# Fitting a helical minibinder to a LytR/AlgR family regulator

How can a pair of helices grip a surface of β-strands and loops, where greasy and aromatic side chains lie beside charges and polar groups that water already satisfies? This is the problem posed by a site on a LytR/AlgR family response regulator transcription factor from an unclassified Zunongwangia.

The target sequence, possibly a single domain of the protein, is: MKLDDILYAESIKNYVVIHTEKEQLVTYNTLKKIQQSLPEENFIKIHKSYIVALNKIEKTDNFEVWINRKDLPLGDTYRTEFFKKINAKKL

The starting minibinder, 63 residues long, is: SLVERYTRRISSLLPRLIRALGLLDEAIENGDSPERINYLQTADKTLFAMIQATSRKRAIARQ

Backbone model:
């Protein structure tokens, strides 16, 4: 599977679901370990349960990130670092 | 195609696993019987095993 196909990763209990353009991959793993395997320049944690691909974000406000026609929660404690990263990419 | 068929099967199994995990969390929080908790744990493991087996078949079909 190519990294460019990954939209977001979702933590559900002891599982992580990796959502891609075409399919879902389910692994017995932690979101922390998945984050360590993903390039920091392209992926950011937006919530205790979600890591998103920056280049796949369609729209965002202070509370939500829209990706693949879904709205994902942007957690309060993740908001500042998220917008720092988004603004840095706008160069 | 076989790849598309396996992908659809995983997509149908995943909501069932998510529901089963939610039921297990609820049963633990409510202090349900050990028999019910064991049943729900077994259901979670079975659903994950089915997803894993389907994912392996998809990988083989993709080669």
């Amino acid at each position: 599977m190519k990294l460019d196909d990954i939209l977001y990763a979702e933590s559900i209990k002891n599982y992580v679901v990796i959502h891609t353009e075409k399919e879902q991959l389910v692994t017995y793993n932690t979101l922390k370990k998945i984050q360590q395997s993903l390039p920091e320049e392209n992926f950011i944690k937006i919530h205790k349960s979600y890591i998103v691909a920056l280049n796949k974000i369609e729209k965002t406000d202070n509370f939500e990130v829209w990706i693949n026609r879904k709205d994902l929660p942007l957690g309060d404690t993740y908001r500042t670092e998220f917008f720092k990263k988004i603004n840095a990419k706008k160069l | 195609s076989l790849v598309e068929r396996y992908t659809r099967r995983i997509s149908s199994l995943l909501p069932r696993l998510i529901r089963a995990l939610g039921l297990l969390d609820e049963a633990i929080e409510n202090g349900d019987s050990p028999e019910r908790i064991n049943y729900l744990q077994t259901a979670d493991k079975t659903l994950f095993a089915m997803i894993q087996a389907t994912s392996r078949k998809r990988a083989i079909a993709r080669q």

All structures and binding effects here are computed predictions and may be mistaken. Each variant mutates the binder and is compared with the reference, the best design up to that point.

## Around the target's Glu23 and Tyr15

What does Arg62Met do, given that Arg62, at the end of the binder's second helix, forms a salt bridge with target Glu23? Predicted binding is weaker, so arginine stays. Methionine finds no lasting contact, though the lost bridge need not be the cause.

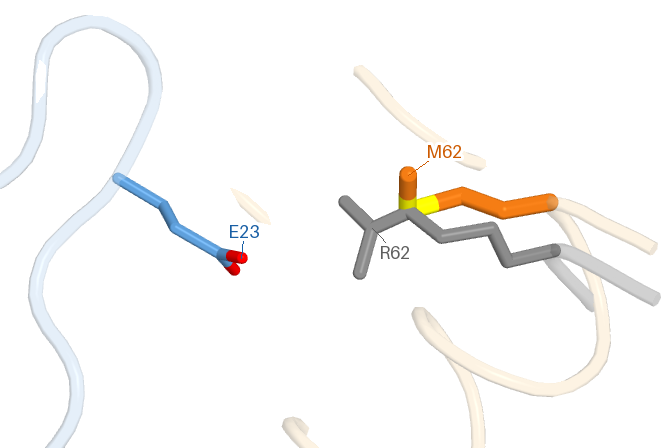
Arg62Met beside target Glu23, with the old side chain gray, the new one orange and target residues blue. Only one of the repeated predictions is pictured each time, with dashes for its possible hydrogen bonds; the text counts only contacts that most of the models share.

Phe48, on the second helix, rests against target Tyr15, Val26, Thr27 and Tyr28. How does Phe48Ser fare? Predicted affinity falls sharply, and the variant is dropped. The binder can no longer be placed reliably, probably because small, polar serine cannot cover the patch as the ring does.

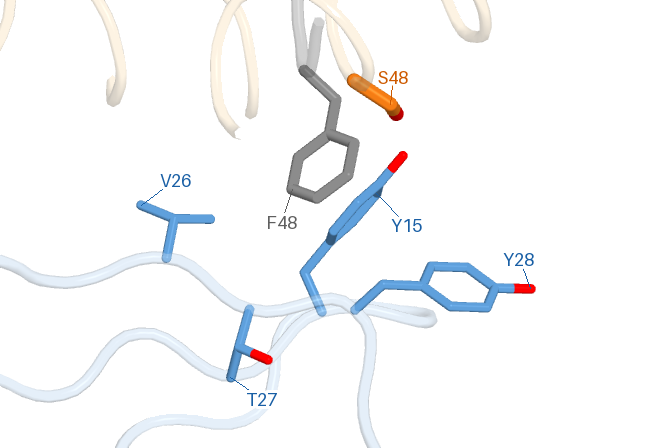
Phe48Ser laid onto the reference pose, with target Tyr15, Val26, Thr27 and Tyr28.

On the first helix, Leu17 leans on target Tyr15. What follows from Leu17Val? The variant greatly underperforms in silico, and leucine remains. No dependable binding geometry emerges. Shorter, β-branched valine may fail to reach the ring, and it also suits a helix less well.

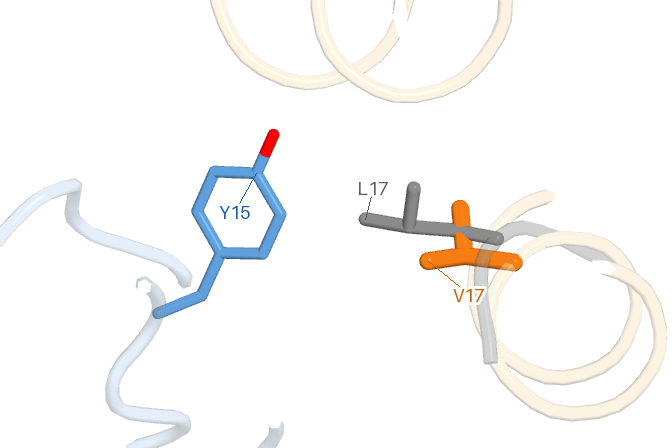
Leu17Val beside target Tyr15.

## Along the target strand from Gln24 to Val26, and the adjoining loop

What about Gln52Glu + Ser55Asn, on the second helix, where Gln52 grazes target Val26 and Ser55 has no regular partner? Predicted binding is essentially unchanged, and neither mutation is kept. Glu52 holds no contact, Asn55 brushes target Leu25, and binder Arg58 gains a hydrogen bond to the backbone of target Gln24. These shifts may be minor or may cancel.

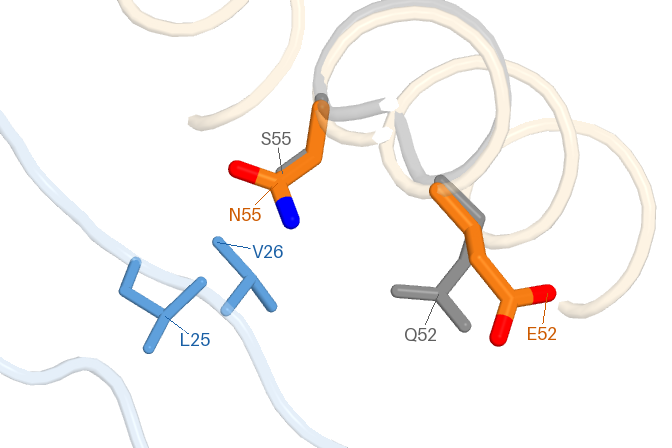
Gln52Glu + Ser55Asn with target Leu25 and Val26.

Tyr39Phe + Arg62Val replaces a second-helix tyrosine that has no stable target contact and the arginine paired with target Glu23. What is the effect? The pair outperforms the reference in silico and takes its place. Neither new residue engages the target, so the contacts do not explain the gain, and neither mutation can be credited alone.

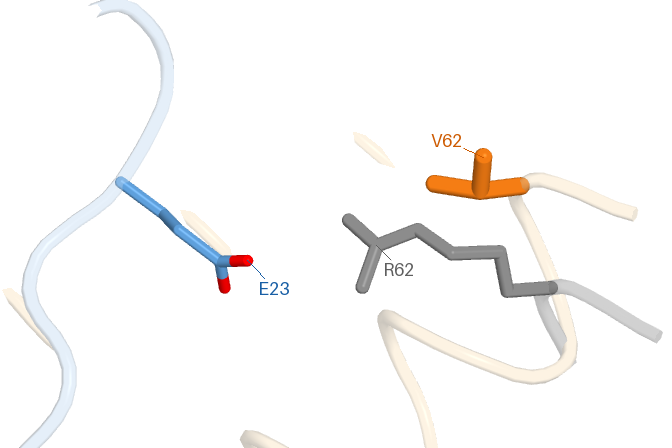
Arg62Val near target Glu23.

Binder Leu14 now lies against target Val17 and Gln24, and Leu21 against target Lys13 and Tyr15. On the second helix, Lys45 has no partner and Ser55 skims target Gln24 and Leu25. How does Leu14Phe + Leu21Ile + Lys45Phe + Ser55Phe compare? Predicted binding is much weaker, and the reference stands. No convincing complex forms. The added rings might crowd the interface, but no single cause is isolated.

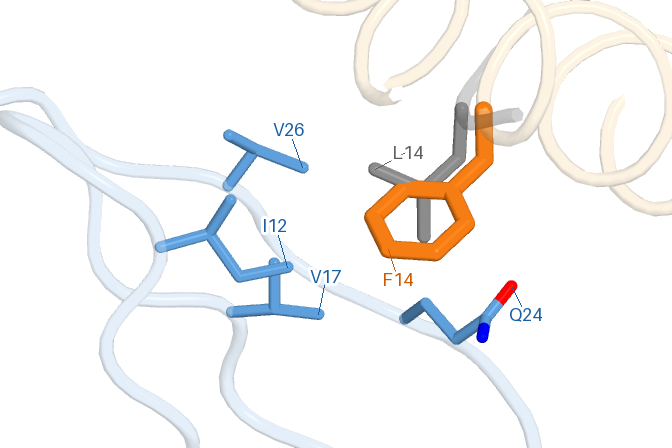
Leu14Phe laid onto the reference pose, with target Ile12, Val17, Gln24 and Val26.

What happens when Ser55Gln alone replaces that serine, with its faint contacts to target Gln24 and Leu25? Predicted affinity rises, and this becomes the reference. Gln55 settles against target Leu25 and Val26 and hydrogen-bonds to the Val26 backbone, suggesting that it is long enough to bring its amide to the strand. Binder Thr7 meets target Glu23, Leu14 shifts from target Gln24 to Val26, and Arg58 bonds to the backbone of target Gln24.

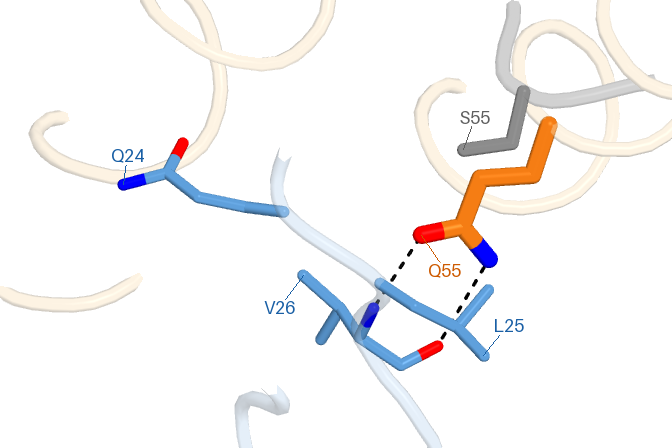
Ser55Gln with target Gln24, Leu25 and Val26.

Leu14Phe + Gln55Lys alters both the leucine on target Val17 and Val26 and the glutamine bonded to the strand. With what result? The pair is predicted to weaken binding severely and is discarded. Its position on the target is uncertain. Phenylalanine may be too bulky, and lysine lacks the amide, so either could be responsible.

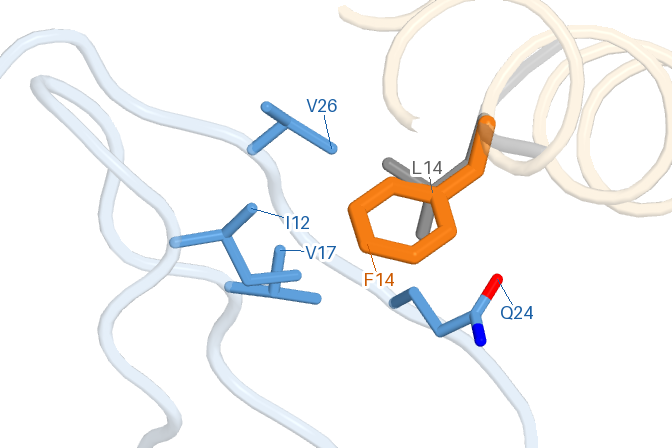
Leu14Phe overlaid on the reference pose, among target Ile12, Val17, Gln24 and Val26.

Binder Val62 has no lasting target contact. How does Val62Lys perform? Predicted binding is stronger, and lysine is carried forward. It forms a salt bridge with target Glu23, while binder Ile10 gains contact with target Gln24 and Asp25 loses its packing against target Lys13. The gain could come from the wider adjustment rather than the charge pair.

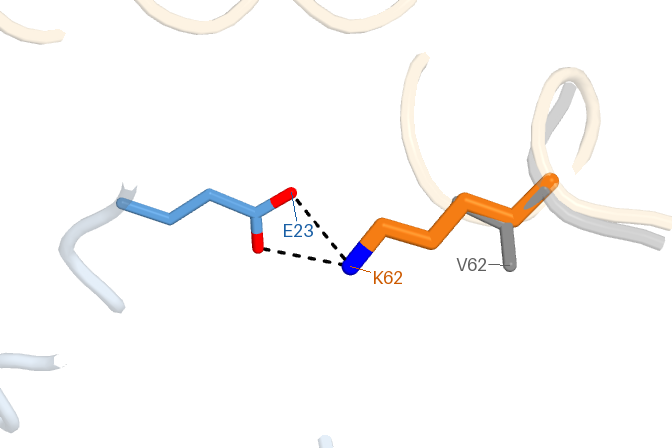
Val62Lys beside target Glu23.

## The first helix and the middle of the interface

What comes of Arg9Thr + Pro15Asp + Arg19Asp + Ala20Val, at first-helix positions that make no steady contact with the target? The set is predicted to strengthen binding, and all four join the reference. The new residues also stay off the target, but binder Asp44 now touches and hydrogen-bonds to target Tyr15, and Arg58 adds a hydrogen bond to target Gln24. Removing proline might regularize the helix, although its share cannot be separated from the rest.

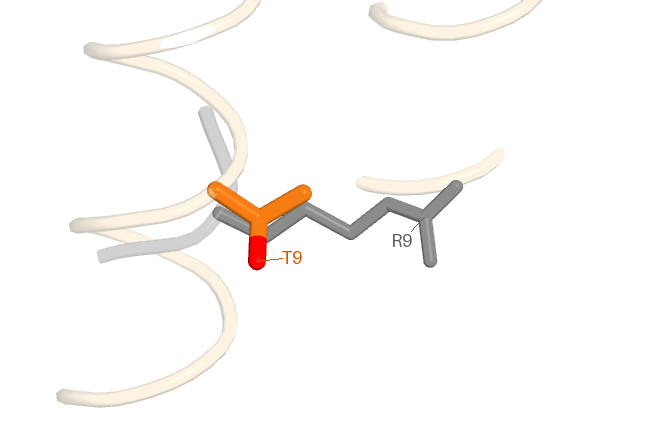
Arg9Thr, with no target residue near enough to draw.

Binder Gln55 lies along target Leu25 and Val26, bonded to the backbone. What does Gln55Val do? Predicted affinity falls steeply, so glutamine stays. Valine makes no lasting contact, presumably because it lacks both reach and an amide. Binder Thr7 and Ile10 lose their packing and Arg58 its backbone bond, although Asp25 again rests against target Lys13.

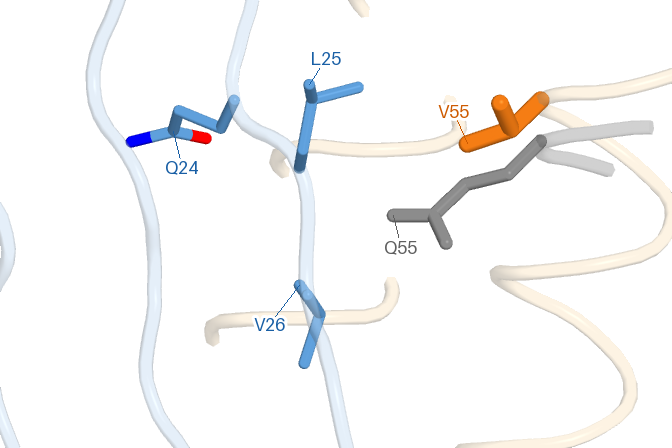
Gln55Val with target Gln24, Leu25 and Val26.

Binder Leu17 and Leu21 both touch target Tyr15, and the latter also meets target Lys13. How does Leu17Met + Leu21Ile fare? It performs about equally in silico and is not adopted. Both new residues keep those contacts, suggesting that this patch accepts hydrophobic side chains of similar size.

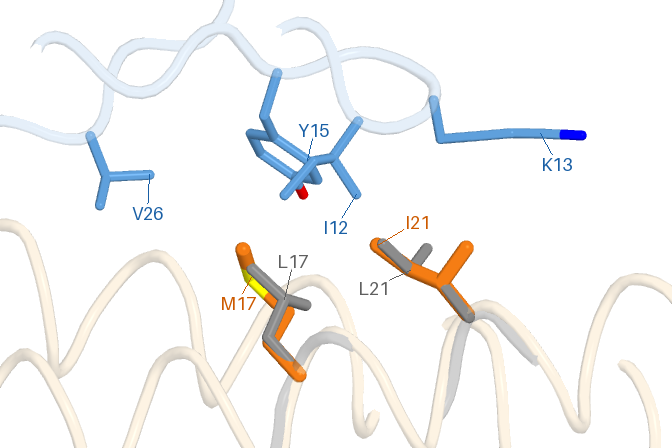
Leu17Met + Leu21Ile with target Ile12, Lys13, Tyr15 and Val26.

What of Ile18Leu + Leu21Tyr + Phe48Tyr + Ile51Gln? The old residues cover, respectively, the target's Ile12, its Lys13 and Tyr15, its Tyr15 and Val26 through Tyr28, and its Val26. Predicted binding is far weaker, and the reference is retained. The variant cannot be docked with confidence. Burying new polar groups is a plausible cost, though no one mutation can be blamed.

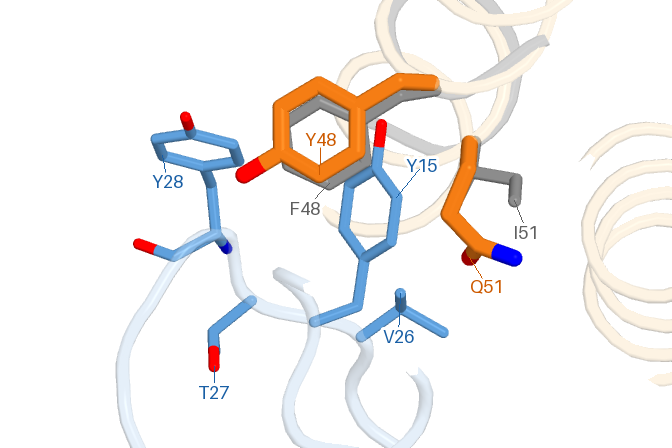
Phe48Tyr + Ile51Gln laid onto the reference pose, with target Tyr15, Val26, Thr27 and Tyr28.

Ile51Arg changes only the second-helix isoleucine that sits on target Val26. What is the outcome? The variant underperforms in silico by a wide margin and is set aside. No reliable arrangement is found, probably because a long, charged side chain is ill suited to a valine's nonpolar surface.

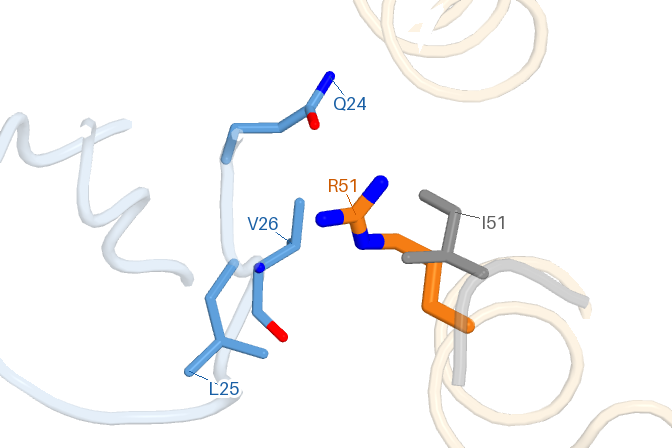
Ile51Arg laid onto the reference pose, with target Gln24, Leu25 and Val26.

## From the target's Lys13 across Val26 to Glu23

Asp25, on the binder's first helix, forms a salt bridge with target Lys13. What does Asp25Tyr change? Predicted affinity holds roughly level, and aspartate stays. Tyrosine lies against the same lysine, so packing may make up for the lost charge pair.

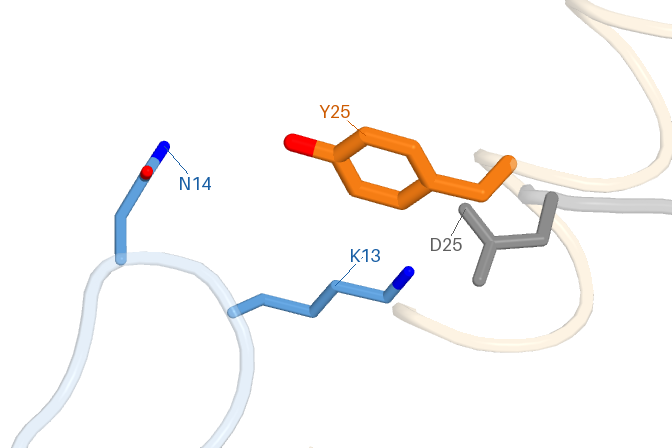
Asp25Tyr with target Lys13 and Asn14.

How does Ile51Val fare, at the isoleucine resting on target Val26? Predicted binding is about the same, leaving the reference in place. Valine preserves the contact, which suggests that nonpolar character matters more here than one extra carbon.

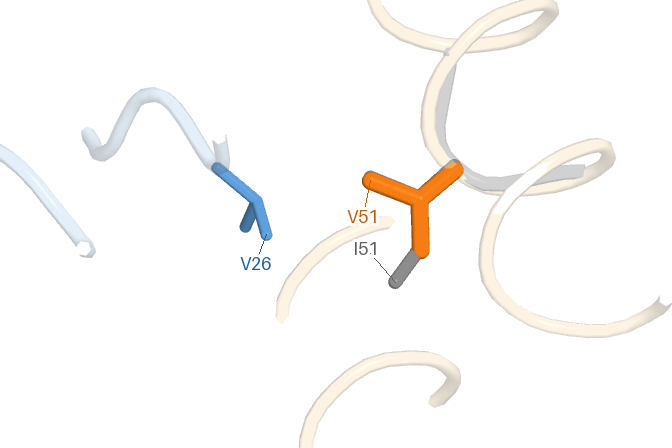
Ile51Val beside target Val26.

What results from Gln55His, where glutamine touches target Leu25 and Val26 and bonds to the latter's backbone? It is predicted to weaken binding and is not kept. Histidine retains the packing but not the hydrogen bond, perhaps because its ring cannot match the amide's geometry. Target Gln24 also loses packing from binder Ile10, a hydrogen bond from Ser11 and the backbone bond from Arg58.

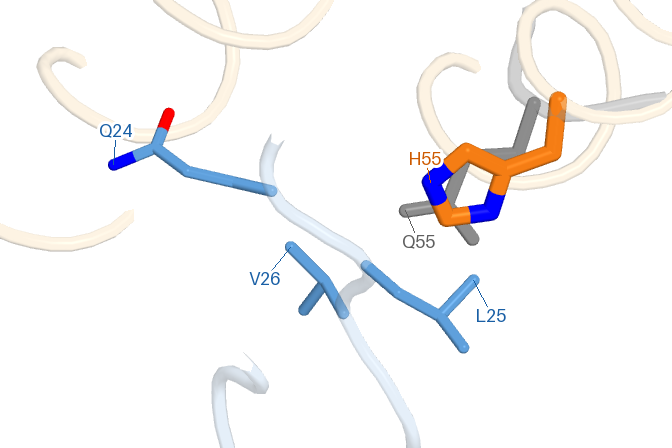
Gln55His with target Gln24, Leu25 and Val26.

Binder Lys62 forms a salt bridge with target Glu23. What happens when Lys62Glu reverses its charge? Predicted affinity hardly moves, and lysine remains. Glu62 sits close to the like-charged Glu23 without evident cost. Water may screen charges at this helix end, so the bridge seems a poor explanation for the differences among variants here.

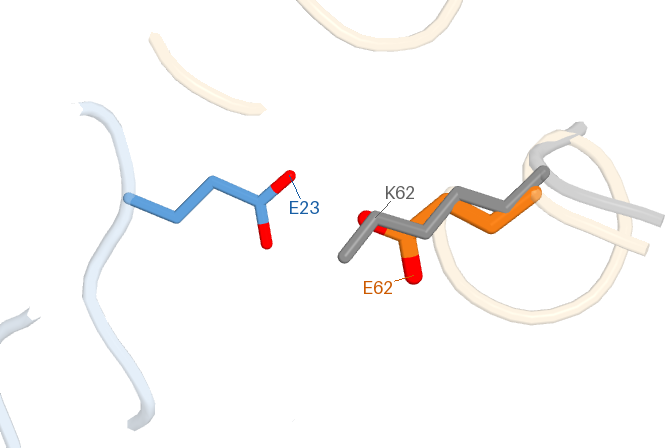
Lys62Glu beside target Glu23.

## The whole interface

The best design carries Arg9Thr + Pro15Asp + Arg19Asp + Ala20Val + Tyr39Phe + Ser55Gln + Arg62Lys. Its predicted binding is much stronger than that of the starting design, and its interface is modelled with confidence.

Its sequence is: SLVERYTRTISSLLDRLIDVLGLLDEAIENGDSPERINFLQTADKTLFAMIQATQRKRAIAKQ

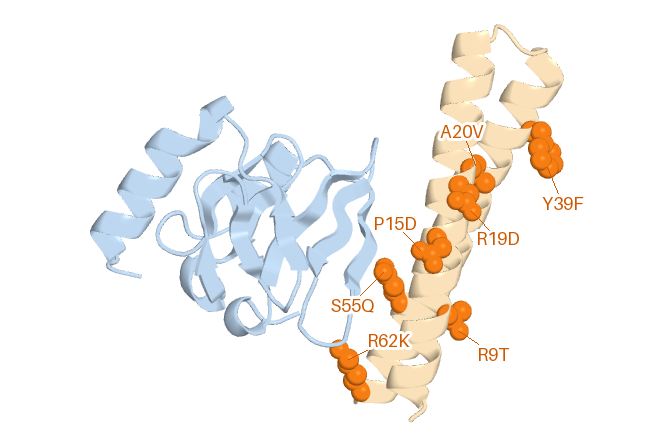
The final complex, with the target pale blue, the binder pale orange and side chains that differ from the start as orange spheres.

The predictions favor a nonpolar core over the target's Ile12, Tyr15, Val17 and Val26, supplied by binder Leu14, Leu17, Ile18, Leu21, Phe48 and Ile51. Methionine at 17 with isoleucine at 21 is tolerated, as is valine at 51. They disfavor serine at 48, valine at 17 and arginine at 51, along with the combinations that add rings or polar groups to this core.

Beside the core, they favor glutamine at binder position 55, where it reaches the backbone of target Val26, over serine, valine or histidine. In the final model, binder Thr7, Ile10, Ser11 and Arg58 gather around target Gln24, and Asp44 bonds to target Tyr15, though none of these is tested by mutation. The salt bridges from binder positions 25 and 62 appear replaceable, so the predictions put the core's fit and the hydrogen bond to the strand first.